# Mutating a minibinder against a probable chorismate pyruvate-lyase

The target, a probable chorismate pyruvate-lyase from Gammaproteobacteria: MYALQPLGYHPKESNWQDYHHFTSSQLPGKVRPWLLDRGSLTQRLIKSSKGQFKVQVLSQQWQRPRLSEATLLGLQHREMAIIREVALLCAGQPWVFARSVIPASSLVGRLRRLRKFNDSSLGEMLFRDPSMRRYPFQIAAIDGQSPQLPASMQASGQLWGRRCRFELAARPIMVSEIFLPDFIP

The starting design, a 68-residue minibinder with three helices: DDDDDDEAIEEVGSPLLFLLLSWGASVERAMRAYRRFKREVRSGERSMEDAASEALEAAIDLSRRSSR

Predicted structure:
């Protein structure tokens, strides 16, 4: 089945740009402080949920990342990744659709090194300062009908999202969050 | 300065908490792991890399059961 739809063309991906490309007035006031939050977005969501925060797992699959995701992750090939998509439910309402992309090379190598280096004195060789970082956020306006959203979450109009590459022990991981229409901070 | 250290902890902590919640068994376990990460780094008990690696390793274990 070609249903993954490569379609000779990656489906139109949103135009992800470094957050520096946006002025404050271009970002809706409701989501702007959340799009630009350098702290724990998820912890802010939990606080806003007043004790009713839940994670609903929507899917988990081995897939090749989207082209823009592979580029952000620095993958020479579109290698398989474990990809997990969730809804973050705050007070029973889906506020955020989130996607994590962990390339196979990041998952296996990291687990193996962690066990070995936690038991040995060589761990610090692989955990040099550049091996642990967060890259600048990218932000995009998301078409509410975008195939980047599950069918059950598609909406009319425009949504906003952010994504970021992280490196832990020099292994890249990507996380993206899209604020859904029911997001009421 | 100390505020810069807290900011760095939150920068790594943001994706870490998300991964723990997304890939973990429960919100409670994810929050416990996240608070431990922050505590260990702030106290100097572990480096940020080691603390994040420990927490992330725990979160990734769930993915093995779903793959072939």
């Amino acid at each position: 089945m070609y249903a993954l739809q490569p379609l000779g063309y990656h489906p139109k991906e949103s135009n992800w740009q470094d957050y520096h490309h946006f002025t404050s007035s271009q970002l809706p006031g409701k989501v702007r402080p959340w799009l630009l939050d350098r702290g724990s977005l998820t912890q802010r969501l939990i606080k806003s949920s007043k004790g009713q925060f839940k994670v609903q797992v929507l899917s988990q699959q081995w897939q090749r990342p989207r082209l823009s995701e592979a580029t952000l992750l620095g993958l020479q090939h579109r290698e398989m990744a474990i990809i997990r998509e969730v809804a973050l439910l705050c007070a029973g309402q889906p506020w955020v659709f989130a996607r994590s992309v962990i390339p196979a090379s990041s998952l296996v190598g990291r687990l193996r090194r962690l066990r070995k280096f936690n038991d040995s004195s060589l761990g610090e060789m692989l955990f040099r300062d550049p091996s642990m970082r967060r890259y600048p956020f990218q932000i995009a306006a998301i078409d509410g009908q975008s195939p980047q959203l599950p069918a059950s979450m598609q909406a009319s109009g425009q949504l906003w999202g952010r994504r970021c590459r992280f490196e832990l022990a020099a292994r890249p991981i990507m996380v993206s969050e899209i604020f859904l229409p029911d997001f009421i901070p | 300065d100390d505020d810069d250290d807290d900011e760095a902890i939150e920068e790594v902590g943001s994706p870490l908490l998300f991964l723990l919640l997304s890939w973990g068994a429960s919100v409670e376990r994810a929050m416990r792991a996240y608070r431990r990460f922050k505590r260990e780094v702030r106290s100097g008990e572990r480096s940020m890399e080691d603390a994040a690696s420990e927490a992330l390793e725990a979160a990734i274990d769930l993915s093995r059961r779903s793959s072939r």

The site centres on a hydrophobic stretch of the target's strands, including Phe53, Val55, Ile102 and Val175, bordered by short helices and arginine-bearing loops. The binder's first helix lies along it, with the other two touching the edges.

All structures and binding effects here come from computation, not experiment. Each step is compared with the working design, the best so far.

## 1. Leu21Phe and Glu49Leu

Problem: What do Leu21Phe in helix 1 and Glu49Leu in helix 3 do?

Solution: The variant is predicted to bind far worse, with no reliable pose. Leu21 rests against the target's Thr42, Phe53 and Val55, where a ring may not fit. Glu49 hydrogen-bonds to target Ser131, which a leucine side chain cannot do. Either change could be responsible.

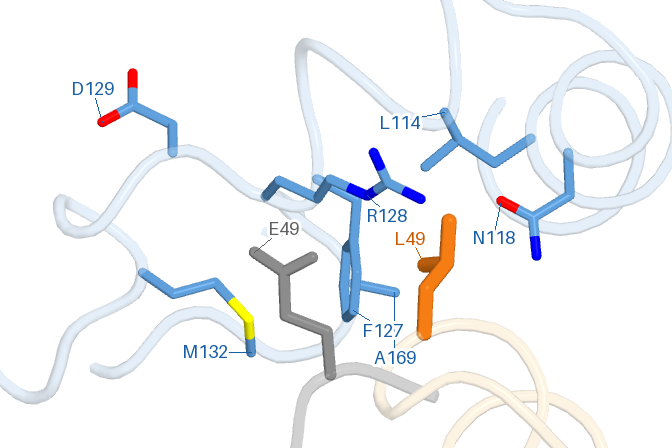
Glu49Leu near target Phe127 and Met132, with the old side chain gray, the new one orange and target residues blue. Only one of the repeated predictions is pictured each time, with dashes for its possible hydrogen bonds; the text follows the consensus of the predictions, so the two can differ.

## 2. Glu10Asp and Leu21Glu

Problem: How does the binder fare with Glu10Asp and Leu21Glu, both in helix 1?

Solution: It underperforms badly in silico and cannot be placed confidently. Asp10 shortens a side chain that touches target Gly39. The likelier problem is Glu21, since burying a charge in leucine's largely nonpolar niche is costly.

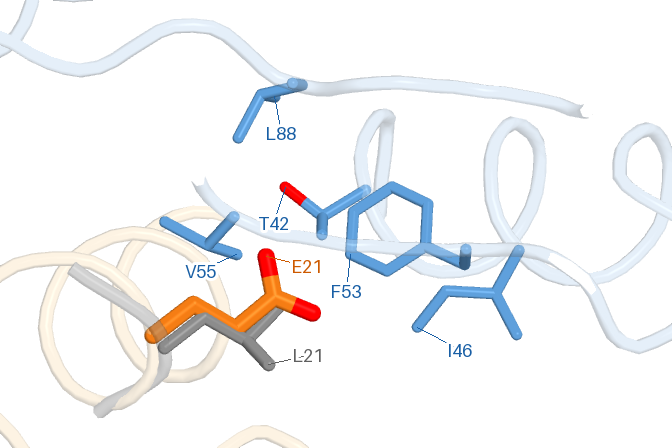
Leu21Glu, overlaid on the earlier pose, near target Thr42, Phe53 and Val55.

## 3. Leu21Arg and Val27Phe

Problem: What about Leu21Arg with Val27Phe in helix 2?

Solution: Predicted binding is much worse, and the pose is uncertain. Both original residues touch the target's Phe53, so a long, charged side chain and a new ring may crowd the same patch.

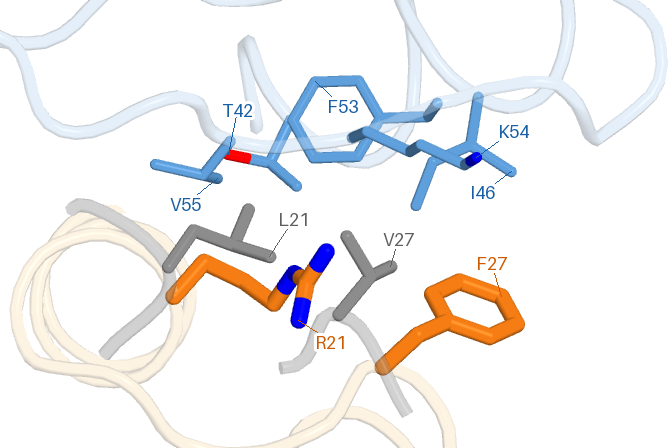
Leu21Arg and Val27Phe near target Ile46, Phe53 and Val55.

## 4. Leu17Phe and Ile60Val

Problem: What follows from Leu17Phe in helix 1 and Ile60Val in helix 3?

Solution: The pair is predicted to bind worse, without a dependable pose. Leu17 fits against the target's helical Thr42 and Gln43, where phenylalanine may sit awkwardly. Valine, one carbon shorter than Ile60, may reach target Leu107 less well.

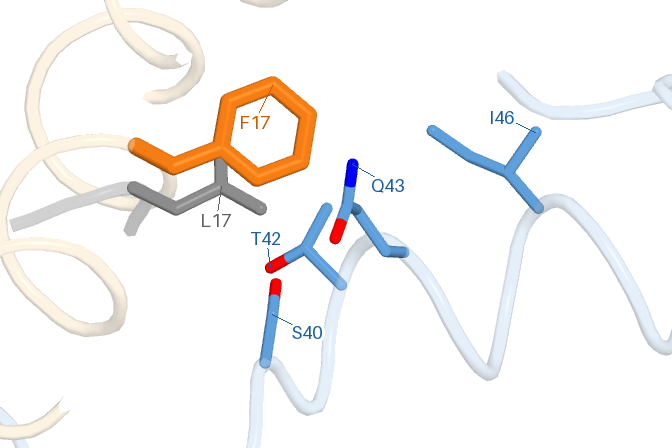
Leu17Phe beside target Thr42, Gln43 and Ile46.

## 5. Lys38Leu and Ala52Leu

Problem: Do Lys38Leu in helix 2 and Ala52Leu in helix 3 change anything?

Solution: The variant performs about the same in silico. The binder's Lys38 only grazes target Gln43, and its replacement makes no lasting contact. Leu52 keeps alanine's contact with target Met132 and adds Leu168, but the pose shifts and binder Trp23 stops packing against target Gln60. Gains and losses may cancel, and neither mutation is kept.

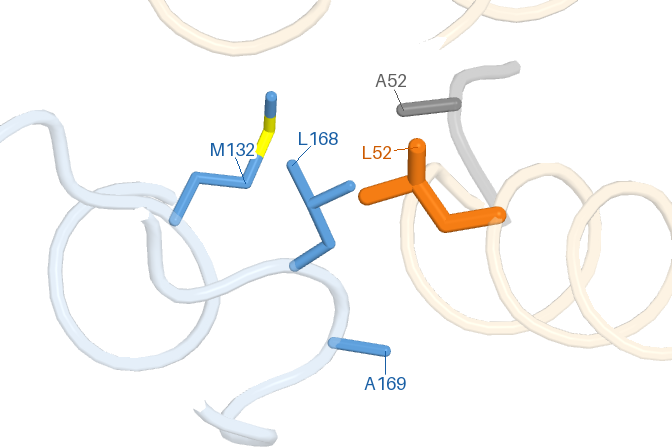
Ala52Leu near target Met132, Leu168 and Ala169.

## 6. Ser14Leu and Trp23Ile

Problem: How do Ser14Leu and Trp23Ile, both in helix 1, turn out?

Solution: They underperform by a wide margin in silico, leaving no trustworthy pose. Trp23 spreads across the target's Gln60, Ile82, Arg84 and Ile102 and hydrogen-bonds to Ser100. Isoleucine offers neither the broad ring nor its hydrogen-bond donor. Leu14 also adds bulk where serine just brushes target Gly39, Leu41 and Arg162.

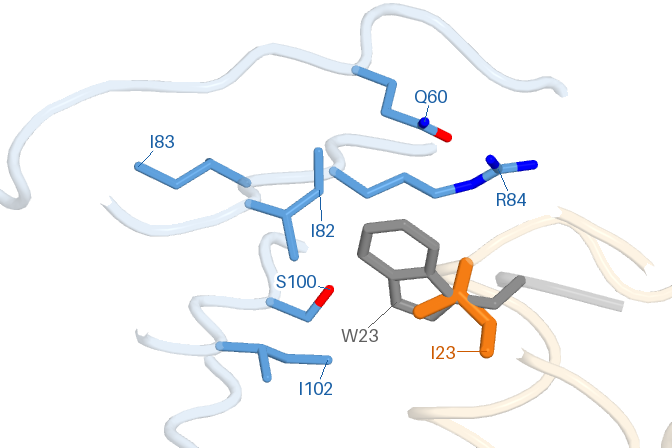
Trp23Ile, overlaid on the earlier pose, near target Gln60, Arg84 and Ile102.

## 7. Leu17Tyr and Leu19Phe

Problem: What happens when Leu17Tyr and Leu19Phe add rings to helix 1?

Solution: The binder is predicted to bind far worse, and no clear pose emerges. Leu17 meets the target's Thr42 and Gln43, while Leu19 meets Ile173. Rigid rings may be unable to copy that fit.

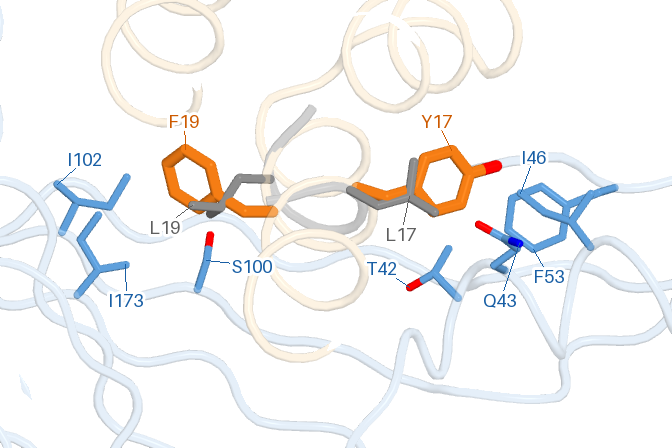
Leu17Tyr and Leu19Phe, overlaid on the earlier pose, near target Thr42, Gln43 and Ile173.

## 8. Phe18Met and Leu21Trp

Problem: And Phe18Met with Leu21Trp, a helical turn apart?

Solution: This variant also falls far behind in silico, with its placement unresolved. Phe18 covers the target's Val86, Ala98, Ser100 and Val175, a strand surface that flexible methionine may fill poorly. Trp21 meanwhile puts the largest side chain into leucine's space beside target Phe53.

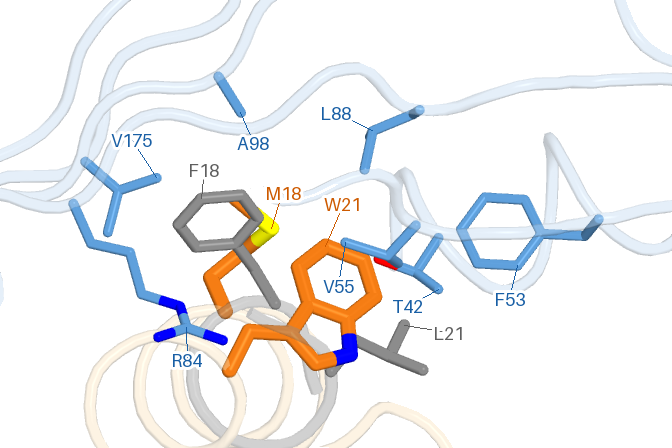
Phe18Met and Leu21Trp near target Phe53, Val55, Ala98 and Val175.

## 9. Met48Leu and Ile60Leu

Problem: What is the effect of Met48Leu and Ile60Leu in helix 3?

Solution: The variant is predicted to bind better and becomes the working design. Position 48 moves from target Met132 to Arg133, while position 60 stays on target Leu107. As the pose shifts, binder Ser22 gains a hydrogen bond to target Arg84. Binder Trp23 trades packing on target Gln60 and Ile82 for a hydrogen bond to Gln60 and packing on Ser100. The benefit may come from this reseating, though neither mutation can be credited alone.

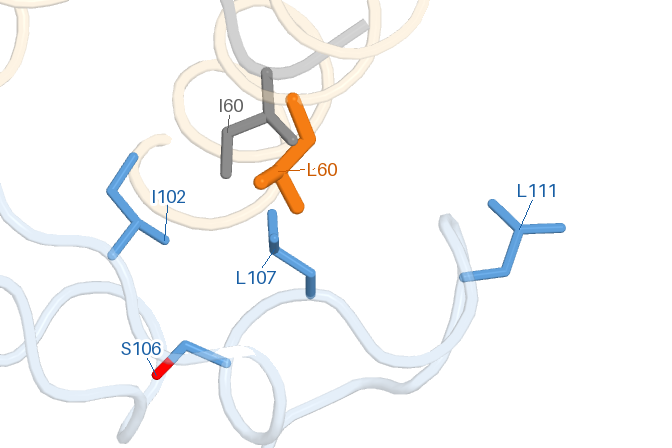
Ile60Leu near target Ile102, Ser106 and Leu107.

## 10. Pro15Val and Ser53Met

Problem: How do Pro15Val in helix 1 and Ser53Met in helix 3 compare?

Solution: They underperform in silico. Val15 touches target Phe166, as proline does. Ser53 only skims target Ala169, whereas Met53 packs against Arg110, Leu114, Leu168 and Ala169. However, the pose moves and binder Leu56 loses target Arg171, so the added bulk may displace helix 3.

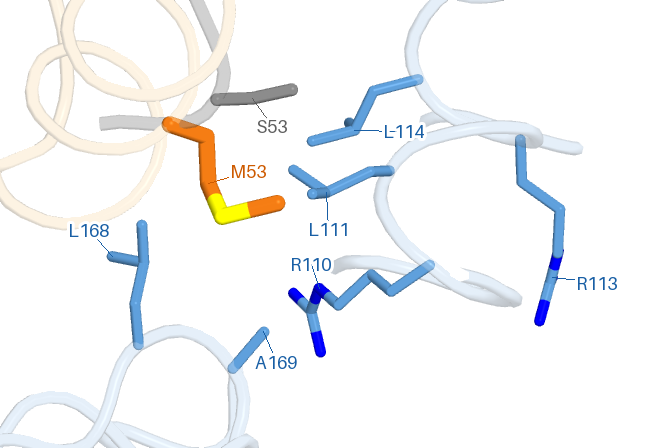
Ser53Met among target Arg110, Leu114, Leu168 and Ala169.

## 11. Val12Gln and Pro15Val

Problem: What if Pro15Val comes with Val12Gln, also in helix 1?

Solution: This pair outperforms the working design in silico, and both mutations carry forward. Gln12 keeps valine's contact with target Leu168, packs against Glu167 and hydrogen-bonds to the backbone of Ser131 and Glu167, which valine's side chain cannot do. Val15 stays on target Phe166, and binder Glu11 gains a salt bridge to target Arg134. Since Val15 also appears in step 10, glutamine is the likelier contributor, though it is never tested alone.

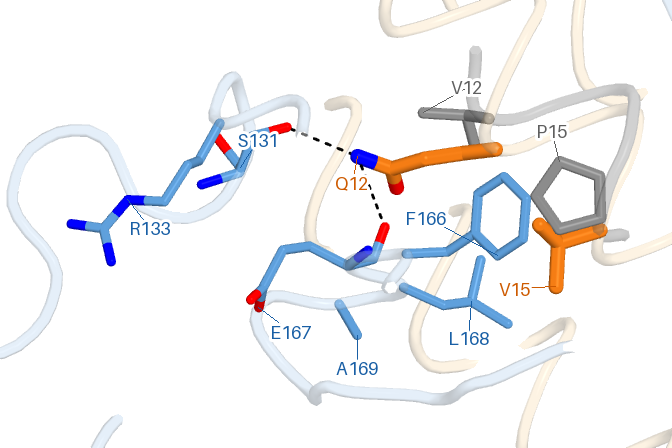
Val12Gln and Pro15Val near target Ser131, Phe166, Glu167 and Leu168.

## 12. Ala8Asp and Leu21Val

Problem: Where do Ala8Asp and Leu21Val in helix 1 lead?

Solution: The result is predicted to bind better and takes over as the working design. Ala8 touches target Met132, whereas Asp8 forms salt bridges with Arg133 and Arg134, a natural match of charges. Binder Asp4 joins in, although Glu11 loses its bridge to target Arg134.

By this stage Leu21 touches only target Phe53, but Val21 reaches Thr42, Phe53 and Val55. Together with the earlier variants, this suggests that position 21 suits a compact, nonpolar residue.

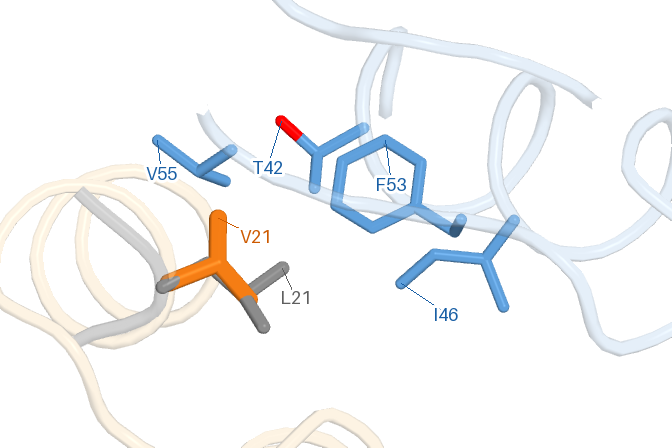
Leu21Val near target Thr42, Phe53 and Val55.

## 13. Leu17Phe and Glu54Pro

Problem: How does Leu17Phe behave alongside Glu54Pro in helix 3?

Solution: The variant is predicted to bind much worse. Phe17 keeps target Thr42 and Gln43 and adds Ile46, but binder Asp4 and Asp8 lose packing on target Arg133. Position 54 has no stable target contact before or after, yet proline could distort its helix, so the ring may not be the only cause.

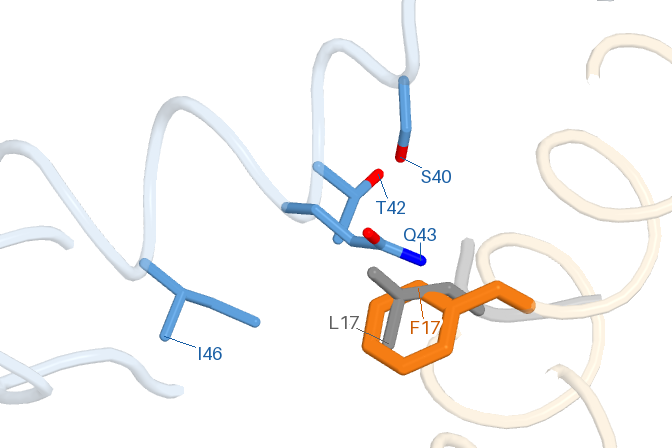
Leu17Phe against target Thr42, Gln43 and Ile46.

## 14. Glu11Asp and Leu17Val

Problem: What comes of shortening helix 1 side chains with Glu11Asp and Leu17Val?

Solution: In silico, the variant underperforms heavily. Asp11 keeps the salt bridge to target Arg38 but loses glutamate's packing on Arg134 and Phe166. Binder Asp5 also loses its bridge to target Arg133, suggesting that the acidic end loosens. Val17 retains target Thr42 and Gln43, so its contacts explain little.

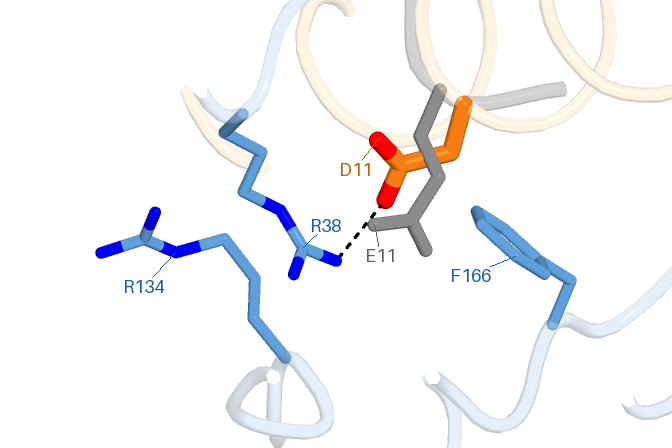
Glu11Asp near target Arg38, Arg134 and Phe166.

## 15. Leu17Phe and Ala52Glu

Problem: What does Leu17Phe do with Ala52Glu in helix 3?

Solution: Predicted binding is far worse, with no convincing pose. Ala52 sits against the target's nonpolar Leu168 and Ala169. Leucine appears tolerated there in step 5, so glutamate's charge may matter more than its size. Phe17 again replaces the leucine facing target Thr42 and Gln43, and may share the blame.

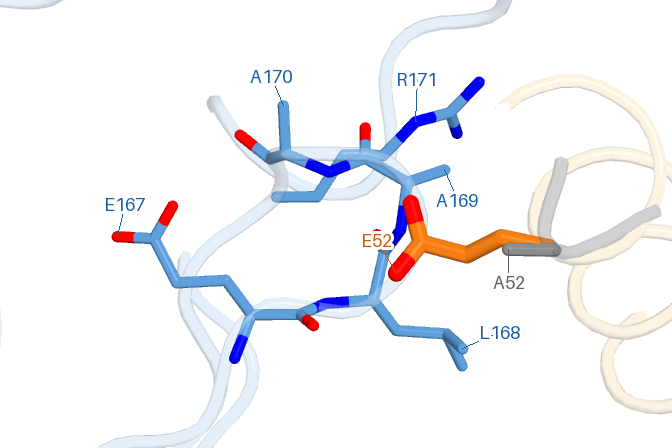
Ala52Glu, overlaid on the earlier pose, near target Leu168 and Ala169.

## What this target wants

The best design comes from step 12 and carries Ala8Asp, Val12Gln, Pro15Val, Leu21Val, Met48Leu and Ile60Leu. It is predicted to bind far better than the start, with a confidently modelled interface.

Its sequence: DDDDDDEDIEEQGSVLLFLLVSWGASVERAMRAYRRFKREVRSGERSLEDAASEALEAALDLSRRSSR

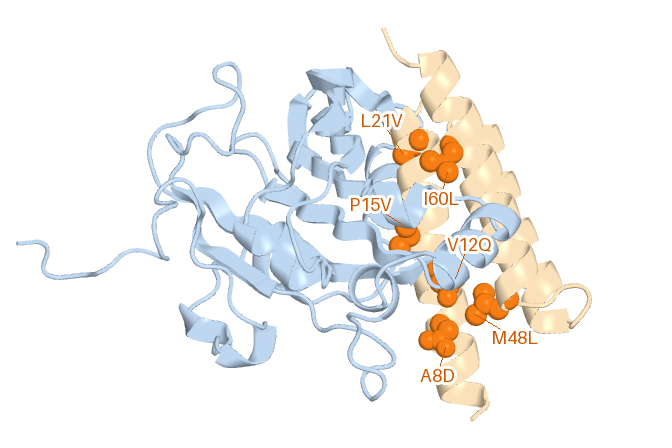
The final complex, with the target pale blue, the binder pale orange and mutated side chains as orange spheres.

The predictions favor a hydrophobic centre on binder helix 1: leucine at 17 against target Thr42 and Gln43, phenylalanine at 18 over Ala98 and Val175, compact valine at 21 beside Phe53, and tryptophan at 23 between Gln60, Arg84 and Ile102.

Toward the binder's N-terminus, they favor acids facing the target's Arg38, Arg133 and Arg134, notably Asp8 and the longer Glu11, plus Gln12 to hydrogen-bond with target backbone. On helix 3, they favor a nonpolar residue at 52 near target Leu168, and Leu60 against Leu107.

The changes to avoid are rings or charges at binder position 21, rings or valine at 17, loss of the aromatics at 18 and 23, methionine at 53, and glutamate at 52 or proline at 54. Because every step pairs mutations, these remain inferences about individual positions.